The target was a TusA-related sulfurtransferase from Candidatus Planktophila limnetica, or possibly one domain of it, and the binder was a 121-residue nanobody (VHH).

Target sequence: MKEIDARGLRCPQPIIELSKEVTFMQAGDQVMLHSDDPATEPDLVAWSRMTGNVFDKKSKDLFVITKLSER

Starting nanobody: QVQLVESGGGLVQAGGSLRLSCAASGFTSSIHVMYWYRQAPGKEREWVAAIIARNGKTRYADSVKGRFTISRDNAKNTVYLQMNSLKPEDTAVYYCNVAEVRDDGYAETYWGQGTQVTVSA

This is the structural model for those sequences.
């Protein structure tokens, strides 16, 4: 599983880094996002609504992203 | 309580075939993606194949395209990996992974315990 290290970055930067990677992924692909910004989870909820992709919060600073959109 | 149980691993000679199964139970949502991953000794776990349960769409890692087929039993939450033309490089513990999609963008991801596949030269 590919990983994105966004620790130390703050809103909106963790979502920007995630979005760059997801744009080049295909439906069904997964990526781990490492982020210690407390805004990341609410940002992911909004991002999921806009994109149709989903996330699993594994810990306070670790998320597994699943791409469901075809693009 | 979600449970994933892999089976079908074993020892096989190069050029041979194996069929892996992953029996999934305890899901409360009908929307999910099912995956096979593998981890060879001393290497990181790598993605092998995926199937989207809703529409049956499948994807494969380049290293297994044309040799492996992921499929799903519609009557059961069971996913299979048919592995043909096996090579020693396919030797690994094979893991089932499931992403259960929930409302509001959240998902839950689950791992099975793994099944050993050993391909002798």
């Amino acid at each position: 599983m590919k990983e994105i290290d966004a620790r130390g970055l703050r809103c909106p930067q963790p979502i920007i880094e995630l979005s760059k990677e997801v744009t080049f992924m295909q439906a069904g692909d997964q990526v781990m996002l490492h982020s210690d910004d407390p805004a990341t989870e609410p940002d992911l909820v909004a991002w999921s609504r806009m994109t149709g992709n989903v996330f699993d919060k594994k810990s306070k600073d670790l998320f597994v992203i699943t791409k469901l959109s075809e693009r | 309580q979600v449970q994933l149980v892999e089976s079908g691993g074993g020892l096989v000679q190069a050029g041979g075939s194996l069929r892996l199964s992953c029996a999934a139970s305890g899901f409360t949502s009908s929307i999910h993606v099912m995956y096979w991953y593998r981890q060879a000794p001393g290497k990181e776990r790598e993605w092998v194949a995926a199937i989207i349960a809703r529409n049956g769409k499948t994807r494969y890692a380049d290293s297994v395209k044309g040799r492996f087929t992921i499929s799903r039993d519609n009557a059961k939450n069971t996913v299979y990996l048919q592995m043909n033309s096996l090579k020693p490089e396919d030797t690994a513990v094979y893991y089932c992974n499931v992403a259960e999609v929930r409302d509001d963008g959240y998902a839950e991801t689950y791992w099975g315990q793994g099944t050993q596949v050993t391909v002798s030269a």

Numbering ran sequentially along each chain, without an antibody scheme. The site on the target comprised a strand (Val54 to Asp56), a neighbouring helix (Val45, Ser48, Arg49), the Gln26 to Gln30 segment, and Thr66, Leu68 and Glu70 near the C terminus. Initially, the nanobody's CDR3 loop paired with the strand through backbone hydrogen bonds, while CDR1 and CDR2 met the segment around target Gly28.

All structures and outcomes were computed rather than measured, each effect coming from a comparison of predicted interface scores. A script chose the substitutions and applied them to the best design so far, called the parent sequence.

## Trial 1: T109A

With T109A in CDR3, the nanobody was far less likely to bind, by the model. Its Thr109 had hydrogen-bonded to target Asp56 and Lys58 through both side chain and backbone. Alanine lacks the hydroxyl, which may have mattered here, but the variant could not be placed reliably. The starting design remained the parent sequence.

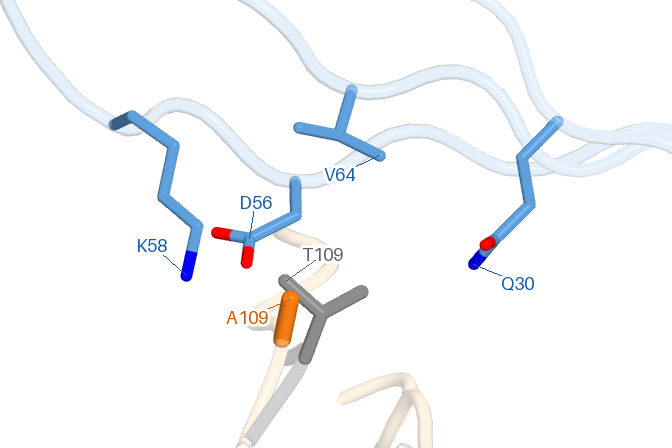
T109A overlaid on the parent pose, with the old side chain in gray, the new one in orange, and target Gln30, Asp56, Lys58 and Val64 in blue. Only one of the repeated predictions is pictured each time, with dashes for its possible hydrogen bonds; a bond that most other predictions lack is treated as absent in the text.

## Trial 2: Y35R, E108D, T109K

Combining Y35R in CDR1 with E108D and T109K in CDR3 gave a variant that greatly underperformed in silico and was discarded. Binder Tyr35 had hydrogen-bonded to the target's Gly28 backbone and rested against Gln30, whereas binder Glu108 only grazed target Asp56. The new lysine may have been repelled by target Lys58, but no dependable pose emerged and no substitution was isolated.

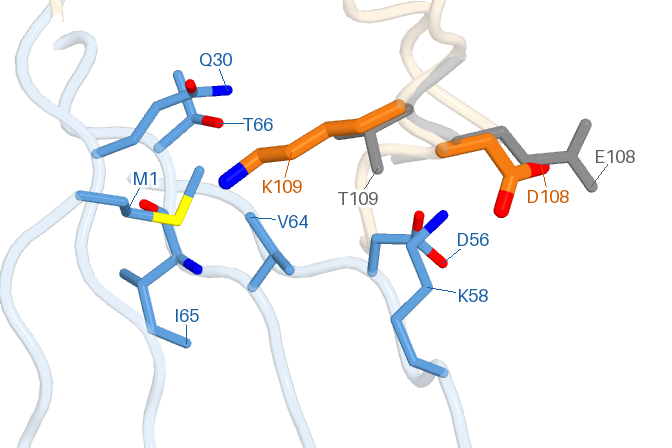
T109K and E108D overlaid on the parent pose, near target Asp56 and Lys58.

## Trial 3: Y35N, N97Q, T109S

Y35N in CDR1, with N97Q and T109S in CDR3, was far inferior by the score and was dropped. Binder Asn97 had only brushed target Gln30, and serine preserved the hydroxyl at position 109. Asparagine may have been too short to replace the tyrosine's bond to target Gly28, although the uncertain pose and combined changes left the cause open.

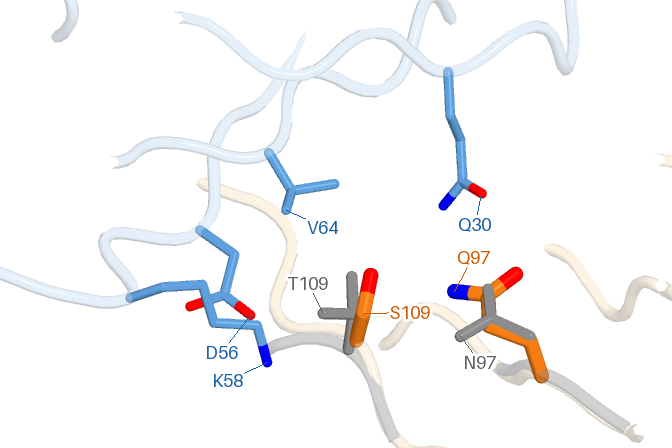
T109S and N97Q on the parent pose, beside target Gln30, Asp56 and Lys58.

## Trial 4: G105M

The CDR3 substitution G105M underperformed in silico and was not kept. Binder Gly105 had formed a backbone hydrogen bond with target Phe55, beside the helix. Methionine's long, flexible side chain may have fitted this space poorly, though its placement was too uncertain to tell.

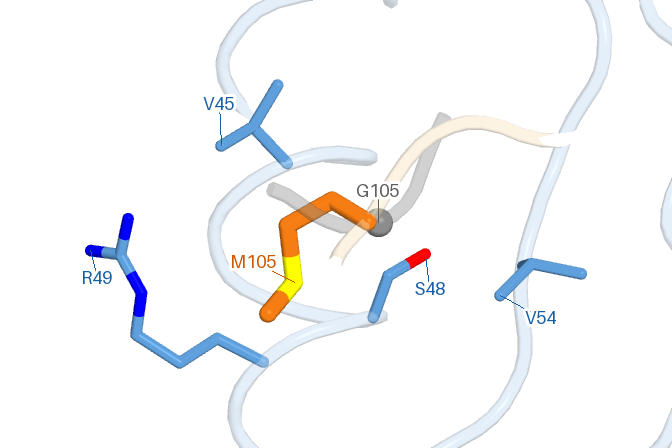
G105M with target Val45, Ser48, Arg49 and Val54.

## Trial 5: R59P

R59P in CDR2 made binding less likely, by the model, and was rejected. Binder Arg59 had formed a salt bridge with target Asp29 and hydrogen bonds to target Gln26 and the Ala27 backbone. Proline offers neither charge nor hydrogen-bond donors and constrains the backbone, which plausibly explained why no reliable complex was predicted.

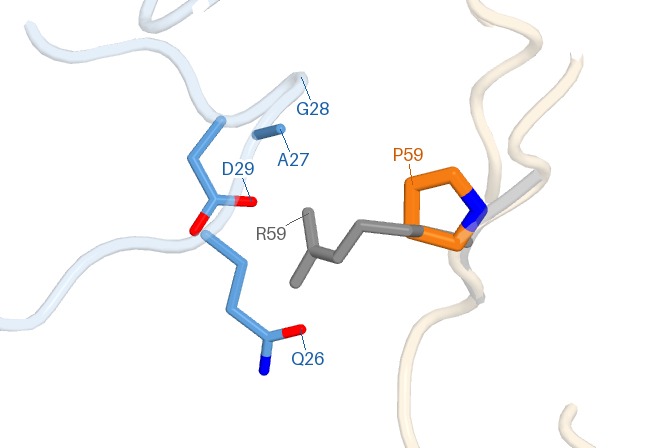
R59P superimposed on the parent pose, facing target Gln26 to Asp29.

## Trial 6: A107V

By the score, A107V in CDR3 was far inferior, leaving the parent sequence unchanged. Binder Ala107 had sat against target Val54 while its backbone paired with target Phe55. The variant's pose was unresolved, but a branched side chain may have crowded the closely paired backbones.

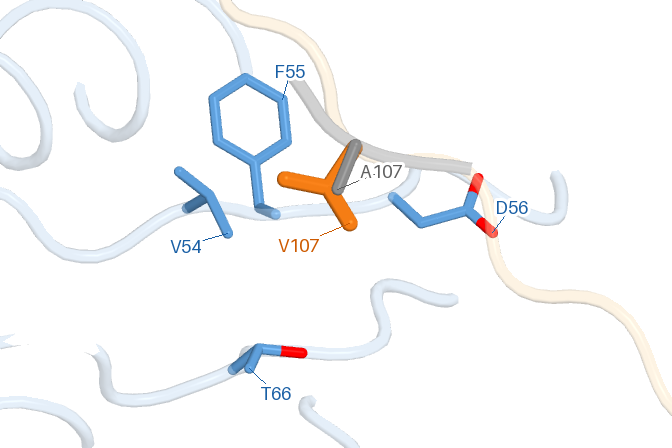
A107V laid onto the parent pose, among target Val54, Phe55, Asp56 and Thr66.

## Trial 7: A99L

The CDR3 substitution A99L outperformed the parent sequence in silico and was carried forward. Binder Ala99 had scarcely reached target Gln30 and Thr66, whereas leucine packed against Thr66. The longer nonpolar side chain probably filled a gap, since threonine, although polar, has a methyl group suited to such packing.

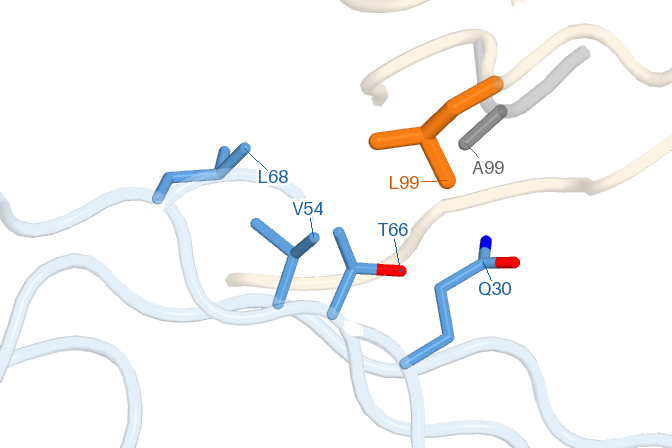
A99L with target Gln30, Val54, Thr66 and Leu68.

## Trial 8: I52Y, R59T, E108Q

With I52Y and R59T in CDR2 and E108Q in CDR3, the model found binding far less likely, and the set was discarded. Glutamine removed a negative charge close to target Asp56, in principle a benefit. However, tyrosine may have been too bulky where binder Ile52 had met target Ala27, and threonine could not replace the salt bridge to target Asp29. No trustworthy pose was available to distinguish these effects.

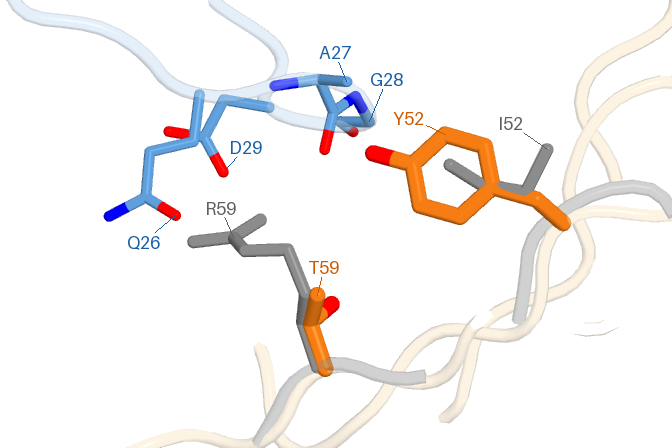
R59T and I52Y overlaid on the parent pose, opposite target Gln26 to Asp29.

## Trial 9: K57R, G105I, T109S

K57R in CDR2, together with G105I and T109S in CDR3, was superior by the score, and all three entered the parent sequence. Binder Ile105 kept the backbone bond to target Phe55 and added packing against target Val45, Ser48, Arg49 and Phe55. Binder Lys57 had lost steady contact with target Glu70 by this stage, but arginine formed a salt bridge there, and binder Asn55 gained a hydrogen bond to the same glutamate.

In exchange, binder position 109 lost its hydrogen bonds to target Asp56 and Lys58, so these were dispensable in this background. Binder Tyr35 also lost its packing, and binder Tyr106 its hydrogen bond to target Glu41. This trial alone could not apportion the gain.

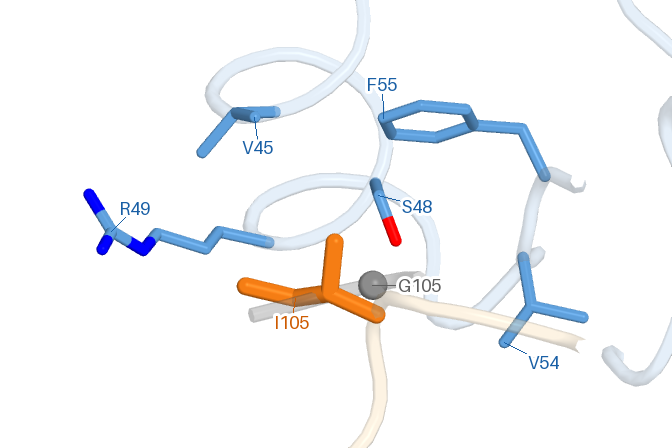
G105I with target Val45, Ser48, Arg49, Val54 and Phe55.

## Trial 10: I52A

I52A in CDR2 underperformed by a wide margin in silico and was not retained. Binder Ile52 had lain against target Ala27. Alanine was probably too short to maintain this nonpolar contact, and the model found no convincing arrangement of the two proteins.

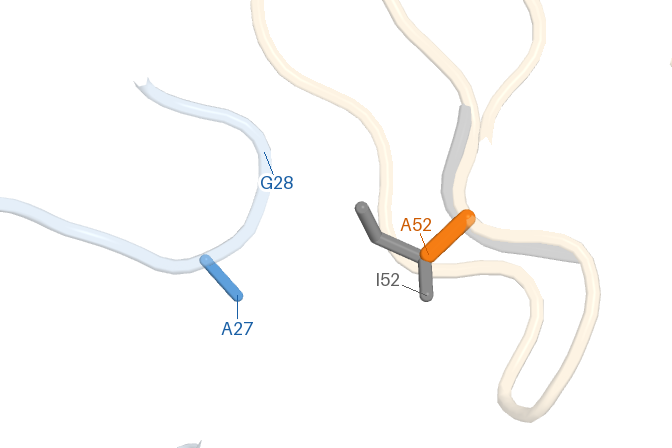
I52A on the parent pose, beside target Ala27 and Gly28.

## Trial 11: I105G

The CDR3 reversion I105G was inferior by the score, so isoleucine stayed. Glycine kept the backbone bond to target Phe55 but lost the side-chain packing on that residue and the helix. Binder Tyr35 and Tyr106 regained contacts with target Gln30 and Glu41, respectively, without making up the difference. Because methionine had underperformed here earlier, isoleucine's benefit probably depended on its compact, branched shape as well as its hydrophobicity.

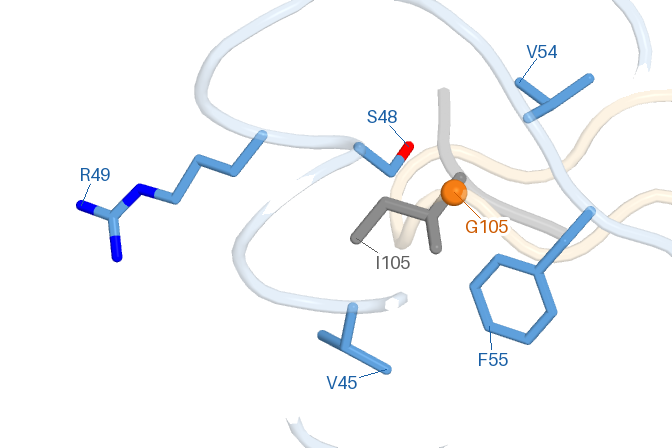
I105G facing target Val45, Ser48, Arg49 and Phe55.

## Trial 12: V33I, L99V, E108H

A variant carrying V33I in CDR1 and L99V and E108H in CDR3 was less likely to bind, by the model, and was set aside. Binder Ile33 gained packing on target Leu68, but binder Val99 no longer reached target Thr66. Binder position 108 remained marginal to target Asp56. The lost leucine contact may have outweighed the new one, consistent with trial 7.

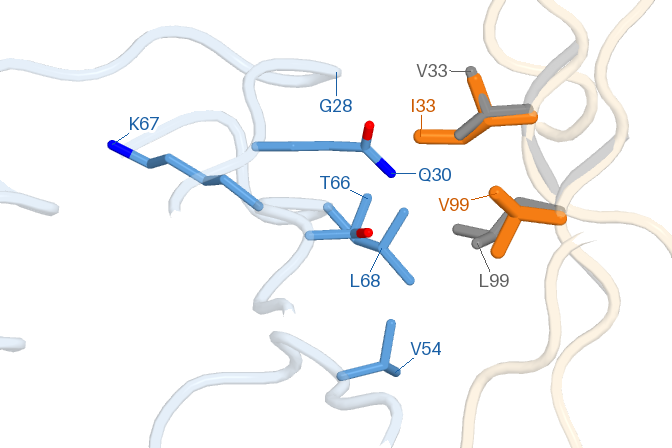
V33I and L99V with target Gln30, Thr66 and Leu68.

## Trial 13: Y35T, R57K, L99N

Y35T, R57K and L99N, one in each CDR, together underperformed heavily in silico and were dropped. The replaced residues had supplied a hydrogen bond to target Gly28, a salt bridge to target Glu70 and packing on target Thr66, respectively. Threonine's short reach and asparagine's polarity were plausible causes, but the variant's contacts could not be established.

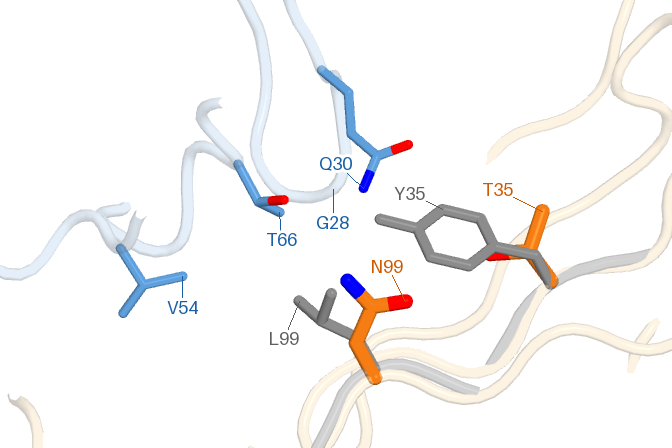
L99N and Y35T laid onto the parent pose, near target Gly28, Gln30 and Thr66.

## Trial 14: H32K

H32K in CDR1 made the nanobody more likely to bind, by the model, and joined the parent sequence. Both histidine and lysine rested against target Leu68. Lysine's methylene chain can pack on a leucine while its charge stays exposed, but the contacts did not explain the improvement.

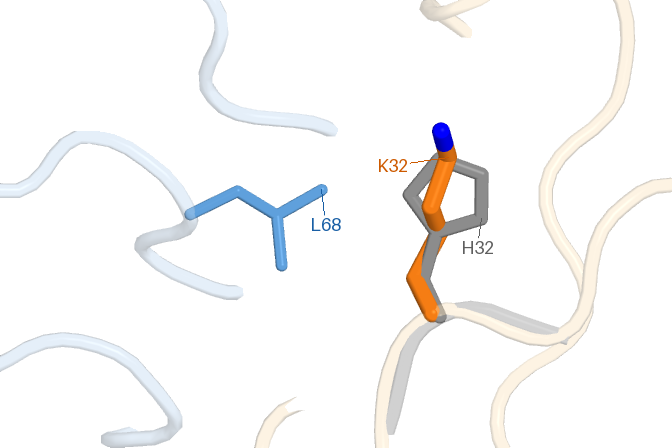
H32K beside target Leu68.

## Trial 15: I105G

Repeated in the parent sequence containing Lys32, I105G underperformed in silico and was again rejected. Packing from this position on the target's helix and Phe55 disappeared, while the backbone bond persisted. Contacts gained by binder Tyr106 with target Glu41, and by binder Ser109 with target Asp56, did not compensate.

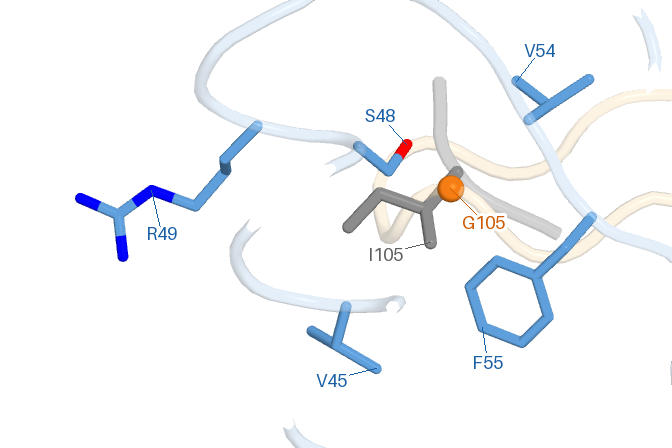
I105G with target Val45, Ser48, Arg49 and Phe55.

## Trial 16: R57S

R57S in CDR2 was about equivalent by the score, and the parent sequence kept arginine. Serine gave up the salt bridge and only skimmed target Glu70. The bridge therefore seemed to contribute little, perhaps because water competes well for charges on a loop near the end of a chain.

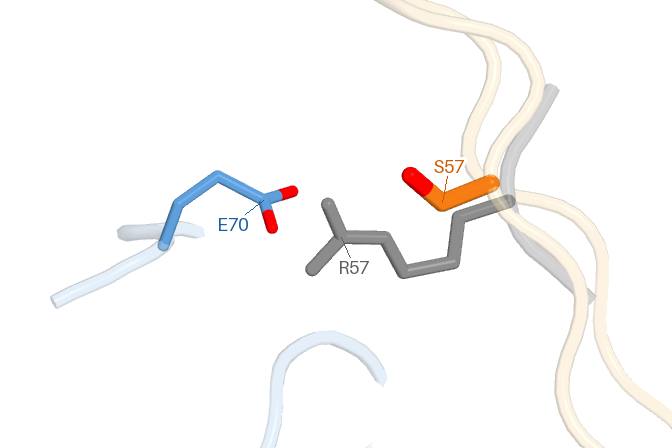
R57S beside target Glu70.

## Trial 17: I52A

Retested in the current parent sequence, I52A was far inferior by the score and was discarded. As in trial 10, trimming the side chain that had covered target Ala27 left the nanobody without a well-defined position, suggesting that this small contact helped to seat CDR2.

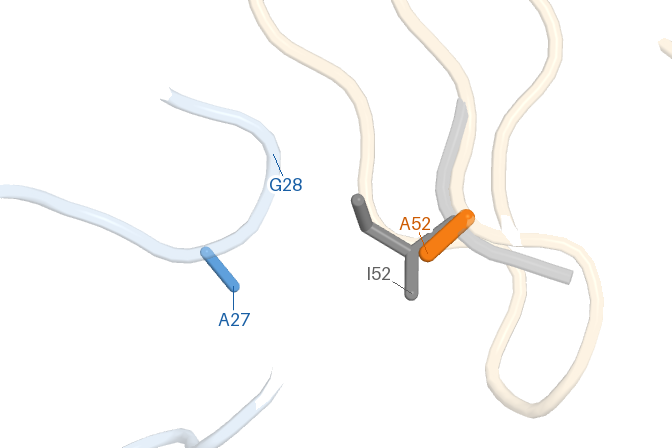
I52A superimposed on the parent pose, with target Ala27 and Gly28.

## Trial 18: I52L, L99Q, A107Q

The model rated I52L in CDR2, combined with L99Q and A107Q in CDR3, far less likely to bind, and none was kept. The glutamines put polar amides where nonpolar side chains had met target Thr66 and Val54, while leucine changed the shape presented to target Ala27. Any of these could have contributed, and the predicted pose was unreliable.

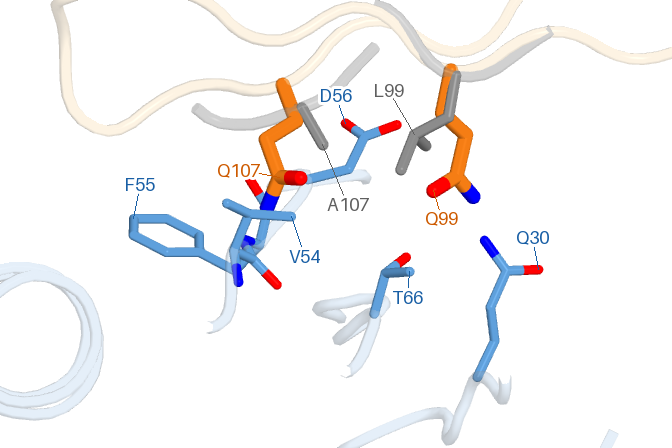
A107Q and L99Q on the parent pose, near target Val54, Phe55 and Thr66.

## Trial 19: A107I

A107I in CDR3 greatly underperformed in silico and was rejected. Binder Ala107 had still combined packing on target Val54 with backbone pairing to target Phe55. Although the variant's geometry was uncertain, the result echoed A107V and suggested room for little more than a methyl group.

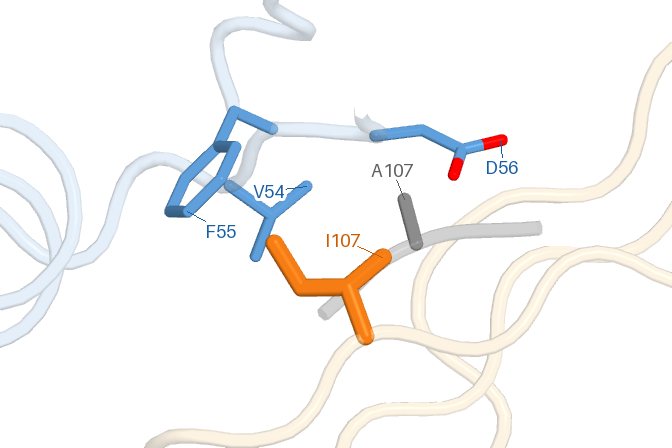
A107I with target Val54, Phe55 and Asp56.

## Final design and target preferences

The best design came from trial 14 and carried H32K, K57R, A99L, G105I and T109S. It was far superior to the starting design by the score, and its interface was predicted with confidence.

Final nanobody: QVQLVESGGGLVQAGGSLRLSCAASGFTSSIKVMYWYRQAPGKEREWVAAIIARNGRTRYADSVKGRFTISRDNAKNTVYLQMNSLKPEDTAVYYCNVLEVRDDIYAESYWGQGTQVTVSA

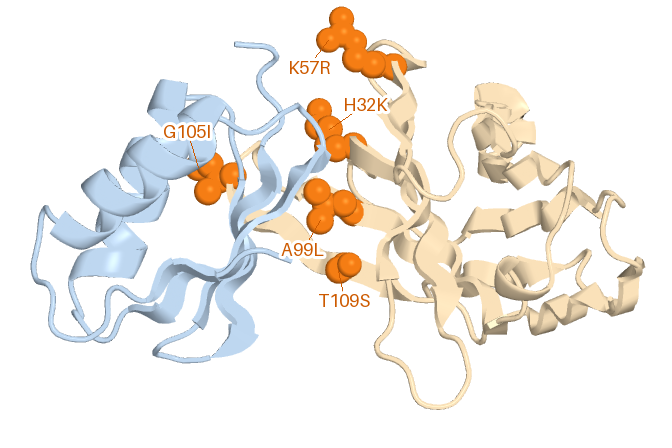
The final complex, with the target in pale blue, the binder in pale orange and side chains differing from the start as orange spheres.

The predictions favored a CDR3 whose backbone paired with target Phe55 at binder positions 105 and 107, with nonpolar side chains sized to each space. These were isoleucine at 105 against the target's helix, leucine at 99 on target Thr66, and a small alanine at 107 over target Val54. Elsewhere they favored binder Ile52 on target Ala27, binder Arg59 against target Gln26 and Asp29, and lysine over histidine at binder position 32. Binder Tyr35, Val101 and Tyr106 also made contacts, but the first was changed only in combinations and the others were never varied.

The salt bridge from binder position 57 appeared optional, and position 109 accepted serine in one combination, whereas alanine alone was strongly disfavored. The other changes to avoid, by the model, were enlarging Ala107, truncating Ile52, placing proline at 59, and using glycine or methionine at 105.